The starting design is an antibody Fv modeled against a BON domain-containing protein from Hyphomicrobiales. Every binding effect described here is a prediction from computed structures, not a measurement.

Target: MGALRHSIDQATAIQKDFEEAYANESGVVGIGISLNDKHDDLAINVQVSKQAIVQKLPKKFDGLDVVVDVVGAVRTF

Starting design: VH: EVQLQQSGAELVRPGASVKLSCKASGYGVTRYAIHWVKQTPVHGLEWIGAIRLNNGETVYNQKFKGKATLTADISSTTAYMELRSLTSEDSAVYFCISKKNNWILDYWGQGTTLTVSS VL: DIVMTQSPSSLAVSAGEKVTLSCKSSQSLLGRRKYIYYLAWYQQKPGLSPTLLIYWGLYRYSGVPDRFTGSGSGTDFTLTITSVQAEDLAVYYCKQDQDGLTFGGGTKLEIK

Co-folded model of the target and the binder:
Amino acid sequence: MGALRHSIDQATAIQKDFEEAYANESGVVGIGISLNDKHDDLAINVQVSKQAIVQKLPKKFDGLDVVVDVVGAVRTF
Amino acid sequence: EVQLQQSGAELVRPGASVKLSCKASGYGVTRYAIHWVKQTPVHGLEWIGAIRLNNGETVYNQKFKGKATLTADISSTTAYMELRSLTSEDSAVYFCISKKNNWILDYWGQGTTLTVSS
Amino acid sequence: DIVMTQSPSSLAVSAGEKVTLSCKSSQSLLGRRKYIYYLAWYQQKPGLSPTLLIYWGLYRYSGVPDRFTGSGSGTDFTLTITSVQAEDLAVYYCKQDQDGLTFGGGTKLEIK
């Protein structure tokens, strides 16, 4: 509800750049948009297959936080 | 960004089959699934199922198993839905929808009207 | 399966009036993170595809007028239109996408 620092259109453009850099990284199984930990902005959400992959990902990208979820295989559409 | 172009209206007889198409274009479109939805005045919007363009993996609403078959052609970034053994209950507008991994943005095709008539 | 129930099924109001549309789900739509609900609101004008108004239950999509507001949590969600205009004539749908896609039955809004 509150004012997020990025619009969804801005975040989606940054997500495109992130995907170009990281979509083929081993163990990355999904990339999308979420909220940052403070809930005051959108964030890049990366789904990874193993905890060890988290350390290979940046904490920020083009002004968005990068939040990472460890998941098994990609499970949903 | 992502654009979905659906095939044109169909007028078909009961008992026949029809194959509807949904051509996707845009950056990274093969990473995402194409969902299909049926719209009628009686039942509103009903989800049929989804297919991933990059590998052909499918999931179906149980109500539509046996009626609908989803396929994809990666090289043309086109999803297909075949509806078999058509009856008047299959007359509807059918939409395809492209969804990204975190499901914020849905890109809708323009809809295909199917009329099943004797 | 998640069942979505919308109310009312239809209503007619005068331009400038406030309307409140209800959408209820059979189970919580809360995502992995607080303030993310897998609930969206769509507007469908006659003859057109649905267009997105509200995502994650609460957030207005780009370009959507300020008079449209999403609120609620968990299983109970509301779309409010604070000053209805003639162009708002449409059917409004809520949709969950936590598990498959399920739409509510829709609310038809008419302007007197």
């Amino acid at each position: 509800m509150g004012a997020l620092r990025h619009s969804i259109d801005q975040a989606t453009a940054i997500q495109k750049d992130f995907e170009e850099a990281y979509a083929n990284e081993s163990g990355v199984v999904g990339i999308g948009i979420s909220l940052n930990d403070k809930h005051d902005d959108l964030a890049i959400n990366v789904q990874v297959s193993k905890q060890a992959i988290v350390q290979k990902l940046p904490k920020k990208f083009d002004g968005l936080d990068v939040v990472v979820d460890v998941v098994g295989a990609v499970r949903t559409f | 960004e992502v654009q979905l172009q659906q095939s044109g209206a169909e007028l078909v007889r009961p008992g026949a089959s029809v194959k509807l198409s949904c051509k996707a274009s845009g950056y990274g479109v093969t990473r995402y699934a194409i969902h299909w939805v049926k719209q009628t005045p009686v039942h509103g919007l009903e989800w049929i199922g989804a297919i991933r363009l990059n590998n052909g993996e499918t999931v179906y609403n149980q109500k539509f198993k046996g009626k609908a078959t989803l396929t994809a052609d990666i090289s043309s970034t086109t999803a297909y839905m075949e509806l078999r053994s058509l009856t008047s209950e299959d007359s509807a507008v059918y939409f395809c929808i492209s969804k990204k991994n975190n499901w914020i943005l849905d890109y809708w095709g323009q809809g295909t009207t199917l009329t099943v008539s004797s | 399966d998640i069942v979505m129930t919308q109310s009312p099924s239809s209503l007619a109001v005068s331009a400038g009036e406030k309307v409140t549309l209800s959408c209820k789900s059979s189970q919580s739509l809360l995502g992995r993170r607080k303030y993310i609900y897998y609930l969206a609101w769509y507007q469908q004008k006659p003859g057109l595809s649905p267009t997105l108004l509200i995502y994650w239950g609460l957030y207005r999509y780009s370009g959507v007028p300020d008079r449209f507001t999403g609120s609620g949590s968990g299983t109970d969600f509301t779309l409010t239109i604070t000053s209805v205009q003639a162009e708002d004539l449409a059917v409004y749908y809520c949709k969950q996408d936590q598990d498959g896609l399920t739409f509510g039955g829709g609310t038809k809004l008419e302007i007197k």

H: and L: mark the binder's heavy and light chains, each numbered sequentially; unprefixed residues are the target's. The heavy chain surrounds the terminal Phe77, and its CDR-H3 loop reaches helix residues Ile8 and Thr12 and the strand around Ile33. CDR-L1 faces Asp37 and Asp69, while CDR-L2 covers Leu4, Ile8 and Leu35. Each variant is built on the reference, the best design so far.

## Variant 1

Would L:Arg32→Lys strengthen the binder's grip on the target?

Result: No, predicted binding stays roughly where it was. This CDR-L1 arginine forms a salt bridge with Asp69, whereas lysine finds no lasting partner. That bridge appears dispensable, perhaps because L:Arg33 also pairs with Asp69.

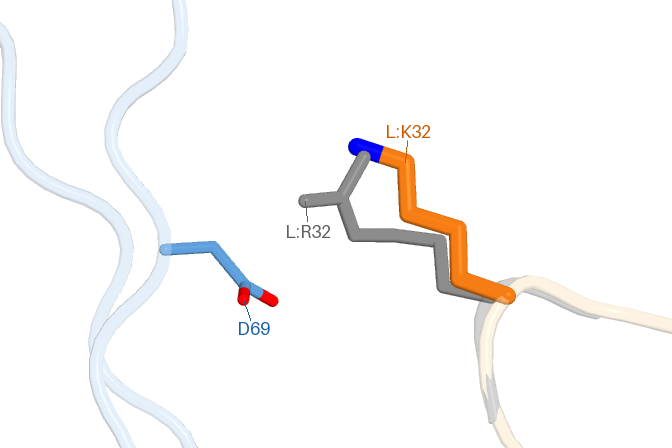
L:Arg32→Lys near Asp69, with the old side chain gray, the new one orange and target residues blue. Throughout, dashed lines are the polar contacts of just the one model drawn; the text counts only contacts that most of the models share.

## Variant 2

In which direction does H:Leu105→Tyr + L:Lys34→Leu push binding?

Result: Downward, in the model. In CDR-H3, tyrosine loses leucine's packing against Ile8 and Thr12. In CDR-L1, position 34 trades contact with His39 for Ser34. Either edit could be responsible.

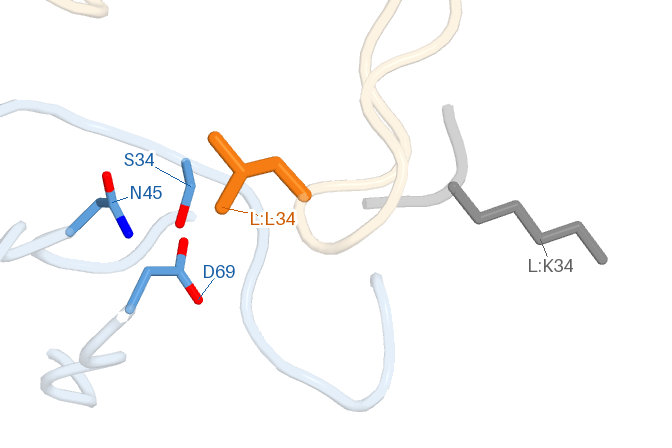
L:Lys34→Leu with Ser34, Asn45 and Asp69, the old binder overlaid on the new pose.

## Variant 3

Will the target be bound less tightly after H:Asn101→Gln + L:Ser62→Asp?

Result: No, more tightly, by prediction. In CDR-H3, asparagine's hydrogen bond to the Ile31 backbone gives way to one between the glutamine's backbone and Gln15. Neighboring H:Asn102 gains a backbone-to-backbone bond with Ile33.

In CDR-L2, serine bonds to Asp9, whereas aspartate packs against Ser7 and Ile8 and bonds to the backbone of Ile8 and Asp9. Those bonds may offset the repulsion from Asp9's like charge, though the two edits' effects cannot be separated. Both enter the reference.

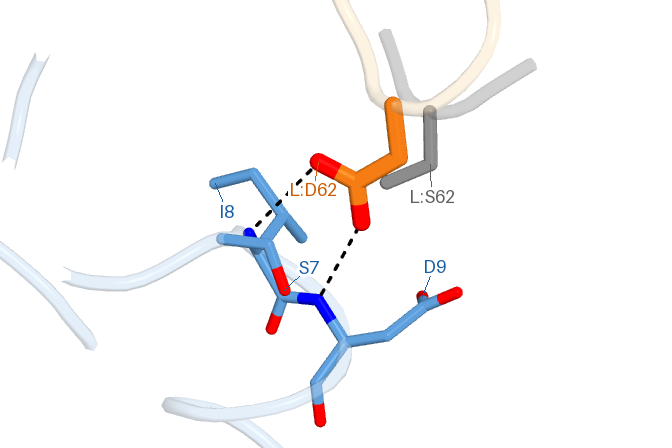
L:Ser62→Asp beside Ser7, Ile8 and Asp9.

## Variant 4

Does L:Arg33→Phe reduce the binder's affinity for the target?

Result: Yes, predicted affinity falls sharply. This CDR-L1 arginine makes salt bridges with Asp37 and Asp69, hydrogen-bonds to Ser34 and touches Val67. Phenylalanine merely rests against Ser34 and Asn45. A neutral ring probably leaves this acidic patch without the partner it needs.

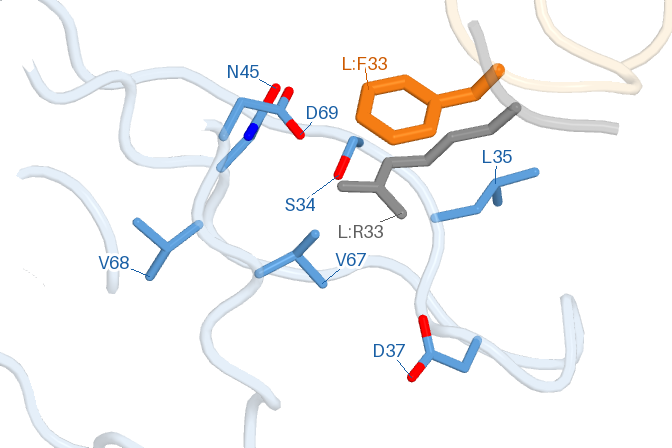
L:Arg33→Phe among Ser34, Asp37, Asn45, Val67 and Asp69.

## Variant 5

Does the H:Leu105→Gln variant retain, exceed or fall short of the reference's binding?

Result: It is predicted to exceed it. Glutamine only grazes Ile8, where leucine packs against it, but L:Ile36 gains contact with Ser34 and L:Tyr59 with Leu35. The benefit may therefore be indirect, through a small resettling of the interface. The edit is kept.

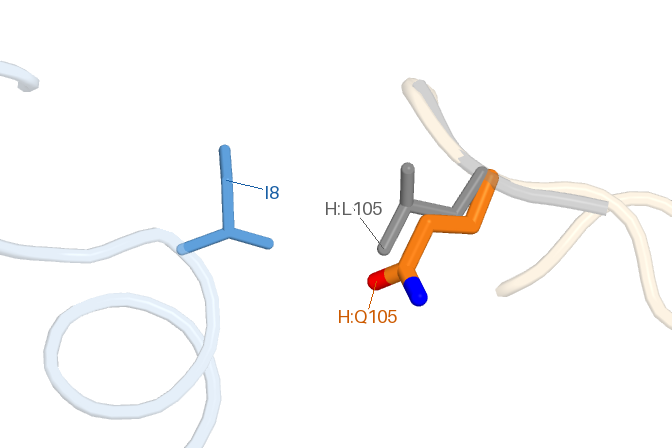
H:Leu105→Gln next to Ile8.

## Variant 6

Would H:Lys99→Pro tighten the binder's hold?

Result: No, modeled binding is about the same. Proline makes no steady contact and removes a CDR-H3 positive charge close to Arg75. Any relief may be canceled by the loss of some Phe77 packing and of L:Arg33's bond to Ser34.

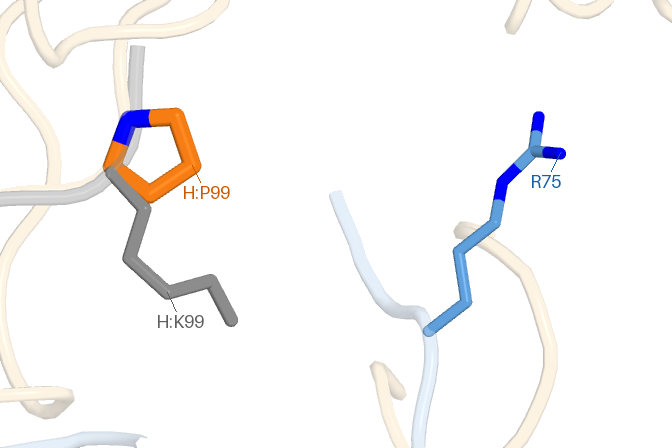
H:Lys99→Pro near Arg75.

## Variant 7

Which way does L:Arg60→Lys move binding?

Result: Nowhere; the prediction stays put. Neither side chain at this CDR-L2 position engages the target consistently, and the charge is preserved.

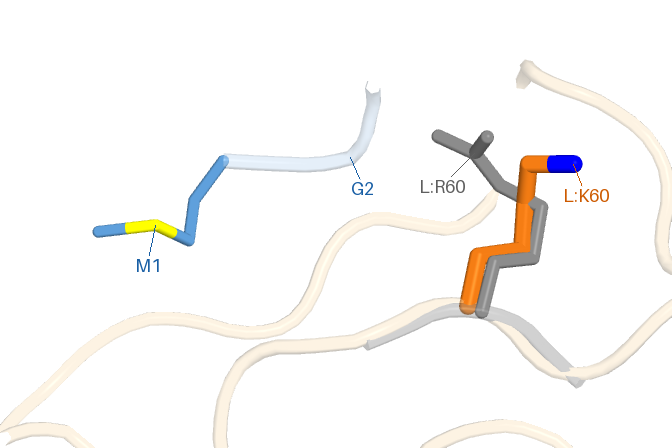
L:Arg60→Lys with Met1 and Gly2.

## Variant 8

Will the target be held less tightly after L:Arg33→Tyr + L:Tyr38→Thr?

Result: Yes, less tightly in the model. Tyrosine at 33 hydrogen-bonds to Asp69 but gives up the salt bridge and the contacts with Ser34 and Val67. Also in CDR-L1, threonine loses a faint touch on Arg75. Variant 4 makes the missing arginine the likelier cause, although this pair does not isolate it.

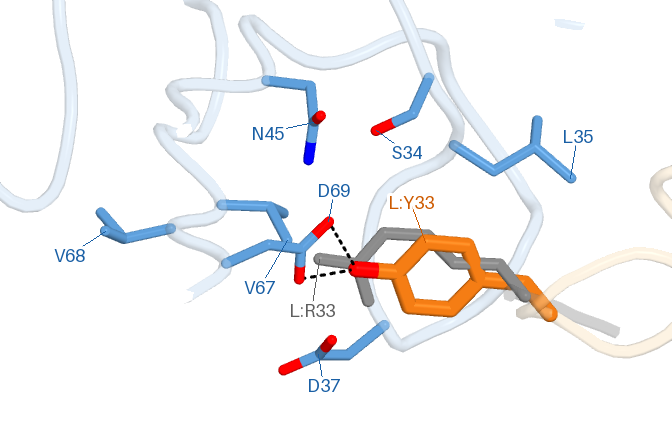
L:Arg33→Tyr among Ser34, Asp37, Val67 and Asp69.

## Variant 9

Does H:Lys99→Pro + L:Ile36→Gln lower affinity?

Result: No, it raises predicted affinity. Proline again removes the charge near Arg75. In CDR-L1, isoleucine packs on Ser34 and Leu35; glutamine keeps the Ser34 contact and hydrogen-bonds to the Leu35 backbone. Since proline alone changes little, glutamine probably drives the gain, its amide suiting an exposed strand backbone. Both edits carry forward.

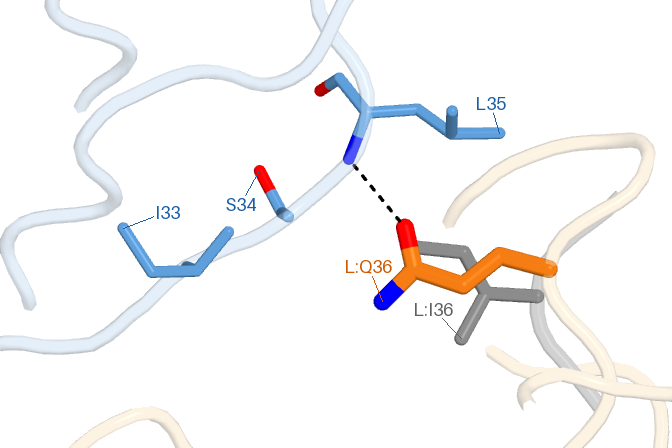
L:Ile36→Gln alongside Ile33, Ser34 and Leu35.

## Variant 10

Does the H:Asn102→Gly + L:Asp62→Ser variant match, exceed or fall short of the reference?

Result: Its computed binding falls far short. Glycine loses asparagine's hydrogen bond to Thr12, along with the backbone pairing and packing at Ile33. Serine bonds to Asp9 but surrenders aspartate's hold on Ser7 and the Ile8–Asp9 backbone. Two polar anchors go at once, so neither loss can take sole blame.

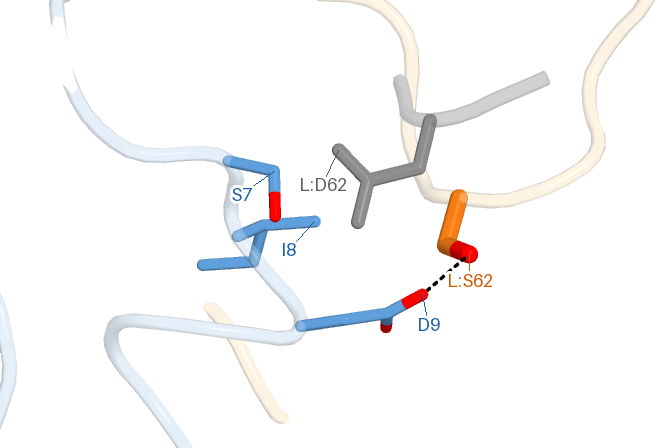
L:Asp62→Ser beside Ser7, Ile8 and Asp9.

## Variant 11

Would L:Leu58→Pro + L:Tyr59→Phe strengthen the grip?

Result: No, expected binding holds about level. Both CDR-L2 positions lose contact with Met1, while phenylalanine preserves tyrosine's packing on Leu4 and Leu35. The ring seems to matter more than its hydroxyl.

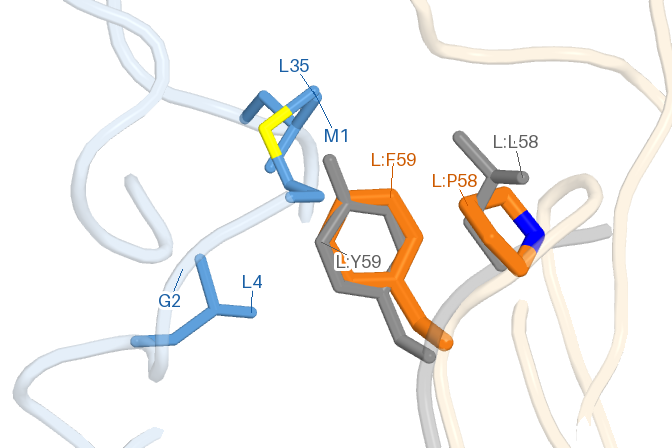
L:Leu58→Pro + L:Tyr59→Phe with Met1, Leu4 and Leu35.

## Variant 12

In which direction does L:Tyr55→Trp shift binding?

Result: Downward, by prediction. This framework tyrosine packs on Ile8, and tryptophan additionally reaches Leu4 and Leu42. However, L:Asp62 loses its packing and backbone bond with Ile8. The larger ring may disturb a more valuable neighboring interaction.

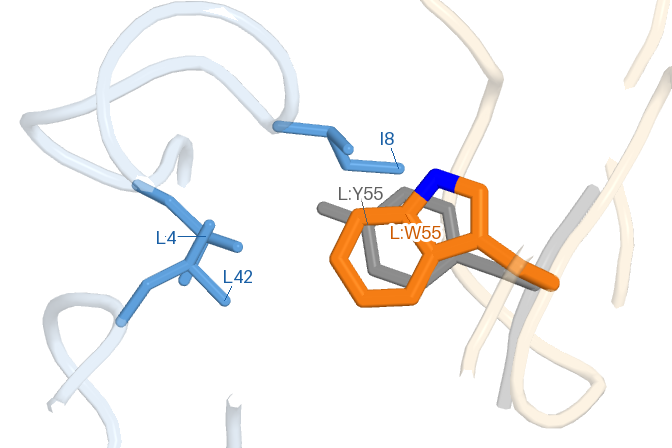
L:Tyr55→Trp against Leu4, Ile8 and Leu42.

## Variant 13

Will binding be looser after H:Arg52→Gln?

Result: No, it is modeled as about equally tight. Both side chains pack on Phe77 from CDR-H2, and glutamine adds a hydrogen bond to the Thr76 backbone without evident benefit. Positive charge appears unnecessary here.

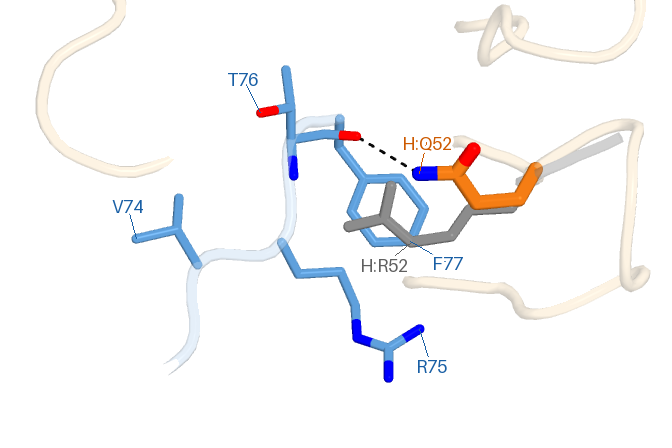
H:Arg52→Gln near Arg75, Thr76 and Phe77.

## Variant 14

Does L:Tyr61→Asn reduce affinity?

Result: No, computed affinity rises. The CDR-L2 tyrosine packs on Ile8; asparagine scarcely reaches it, but H:Gln105 now packs there. Less bulk may let the helix sit better, though the contacts explain the gain only partly. This variant becomes the reference.

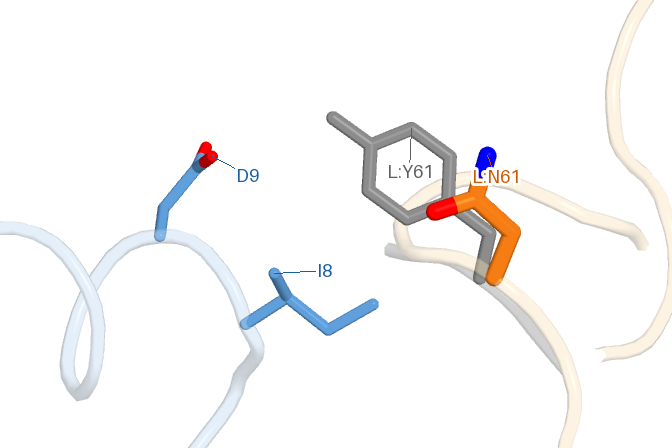
L:Tyr61→Asn beside Ile8 and Asp9.

## Variant 15

Does the H:Ile104→Pro variant retain, exceed or fall short of the reference's binding?

Result: It is predicted to fall far short. Proline still packs on Ile8 and Ile33, yet H:Asn102 loses its bond to Thr12, and H:Trp103 shifts from Gly30 and Ile31 toward Ile33. Proline's constrained backbone probably distorts CDR-H3.

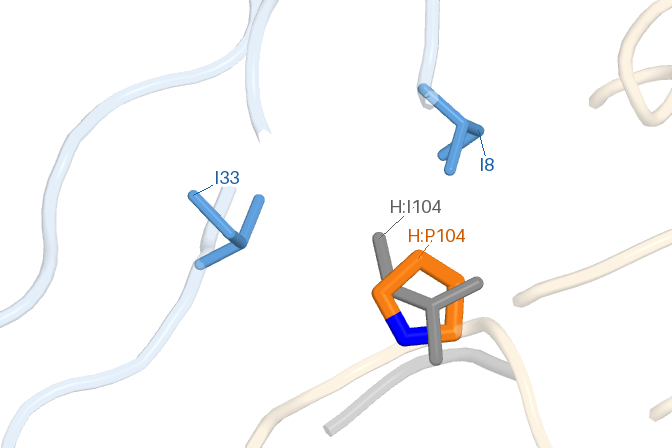
H:Ile104→Pro against Ile8 and Ile33.

## Variant 16

Would L:Leu58→Gly + L:Tyr59→Phe improve the hold on the target?

Result: No, predicted binding hardly moves. Glycine gives up only a glancing contact with Met1, and phenylalanine again covers Leu4 and Leu35, echoing variant 11.

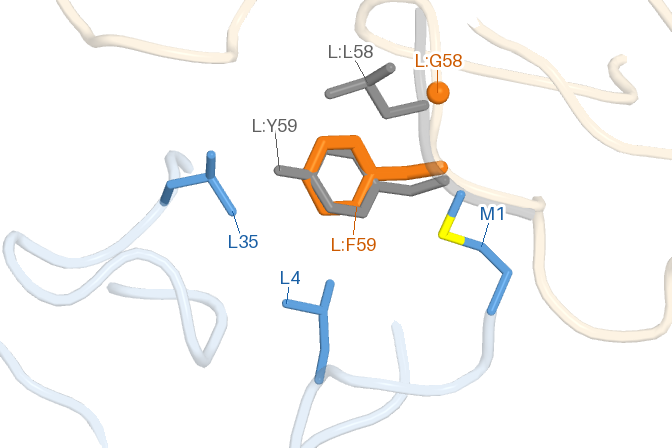
L:Leu58→Gly + L:Tyr59→Phe with Met1, Leu4 and Leu35.

## Variant 17

Where does H:Ile51→Phe send binding?

Result: Nowhere much, in the model. Both side chains at this CDR-H2 position only brush Phe77, so the ring adds no real packing, and H:Glu57 loses its contact there.

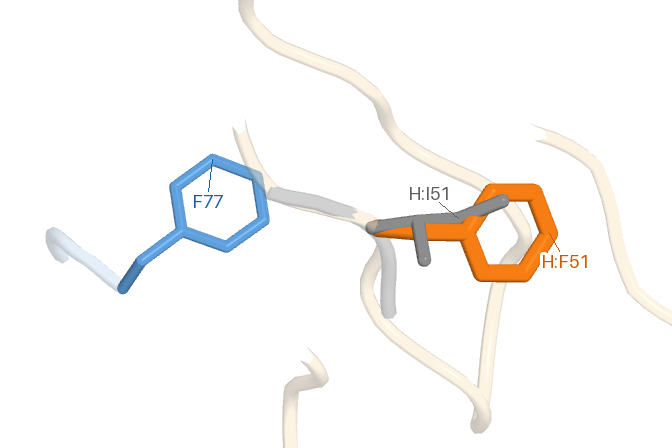
H:Ile51→Phe near Phe77.

## What the target wants

The best design is variant 14, carrying H:Lys99→Pro + H:Asn101→Gln + H:Leu105→Gln + L:Ile36→Gln + L:Tyr61→Asn + L:Ser62→Asp. Its interface is modeled with confidence, and it is predicted to bind far better than the start.

Final design: VH: EVQLQQSGAELVRPGASVKLSCKASGYGVTRYAIHWVKQTPVHGLEWIGAIRLNNGETVYNQKFKGKATLTADISSTTAYMELRSLTSEDSAVYFCISPKQNWIQDYWGQGTTLTVSS VL: DIVMTQSPSSLAVSAGEKVTLSCKSSQSLLGRRKYQYYLAWYQQKPGLSPTLLIYWGLYRNDGVPDRFTGSGSGTDFTLTITSVQAEDLAVYYCKQDQDGLTFGGGTKLEIK

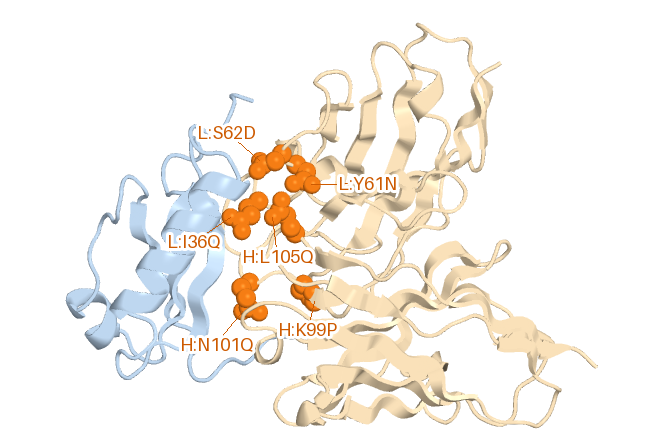
The final complex, target pale blue and binder pale orange, with side chains that differ from the start as orange spheres.

The predictions favor arginine at L:33, facing Asp69, and polar groups that meet the target's backbone: glutamine at L:36 for Leu35 and, on evidence from paired edits, aspartate at L:62 for Ile8–Asp9 and asparagine at H:102 for Ile33.

Around Ile8, they favor isoleucine at H:104 and tyrosine at L:55, flanked by polar H:Gln105 and L:Asn61. Either tyrosine or phenylalanine at L:59 covers Leu4 and Leu35. H:Trp103 and L:Trp56 lie against the target's strands, and CDR-H1 and CDR-H2 enclose Phe77, though neither tryptophan is tested by an edit.

The models argue against aromatic replacements for L:Arg33, tryptophan at L:55 and proline at H:104. Extra contacts help little if they cost a neighbor its hydrogen bonds.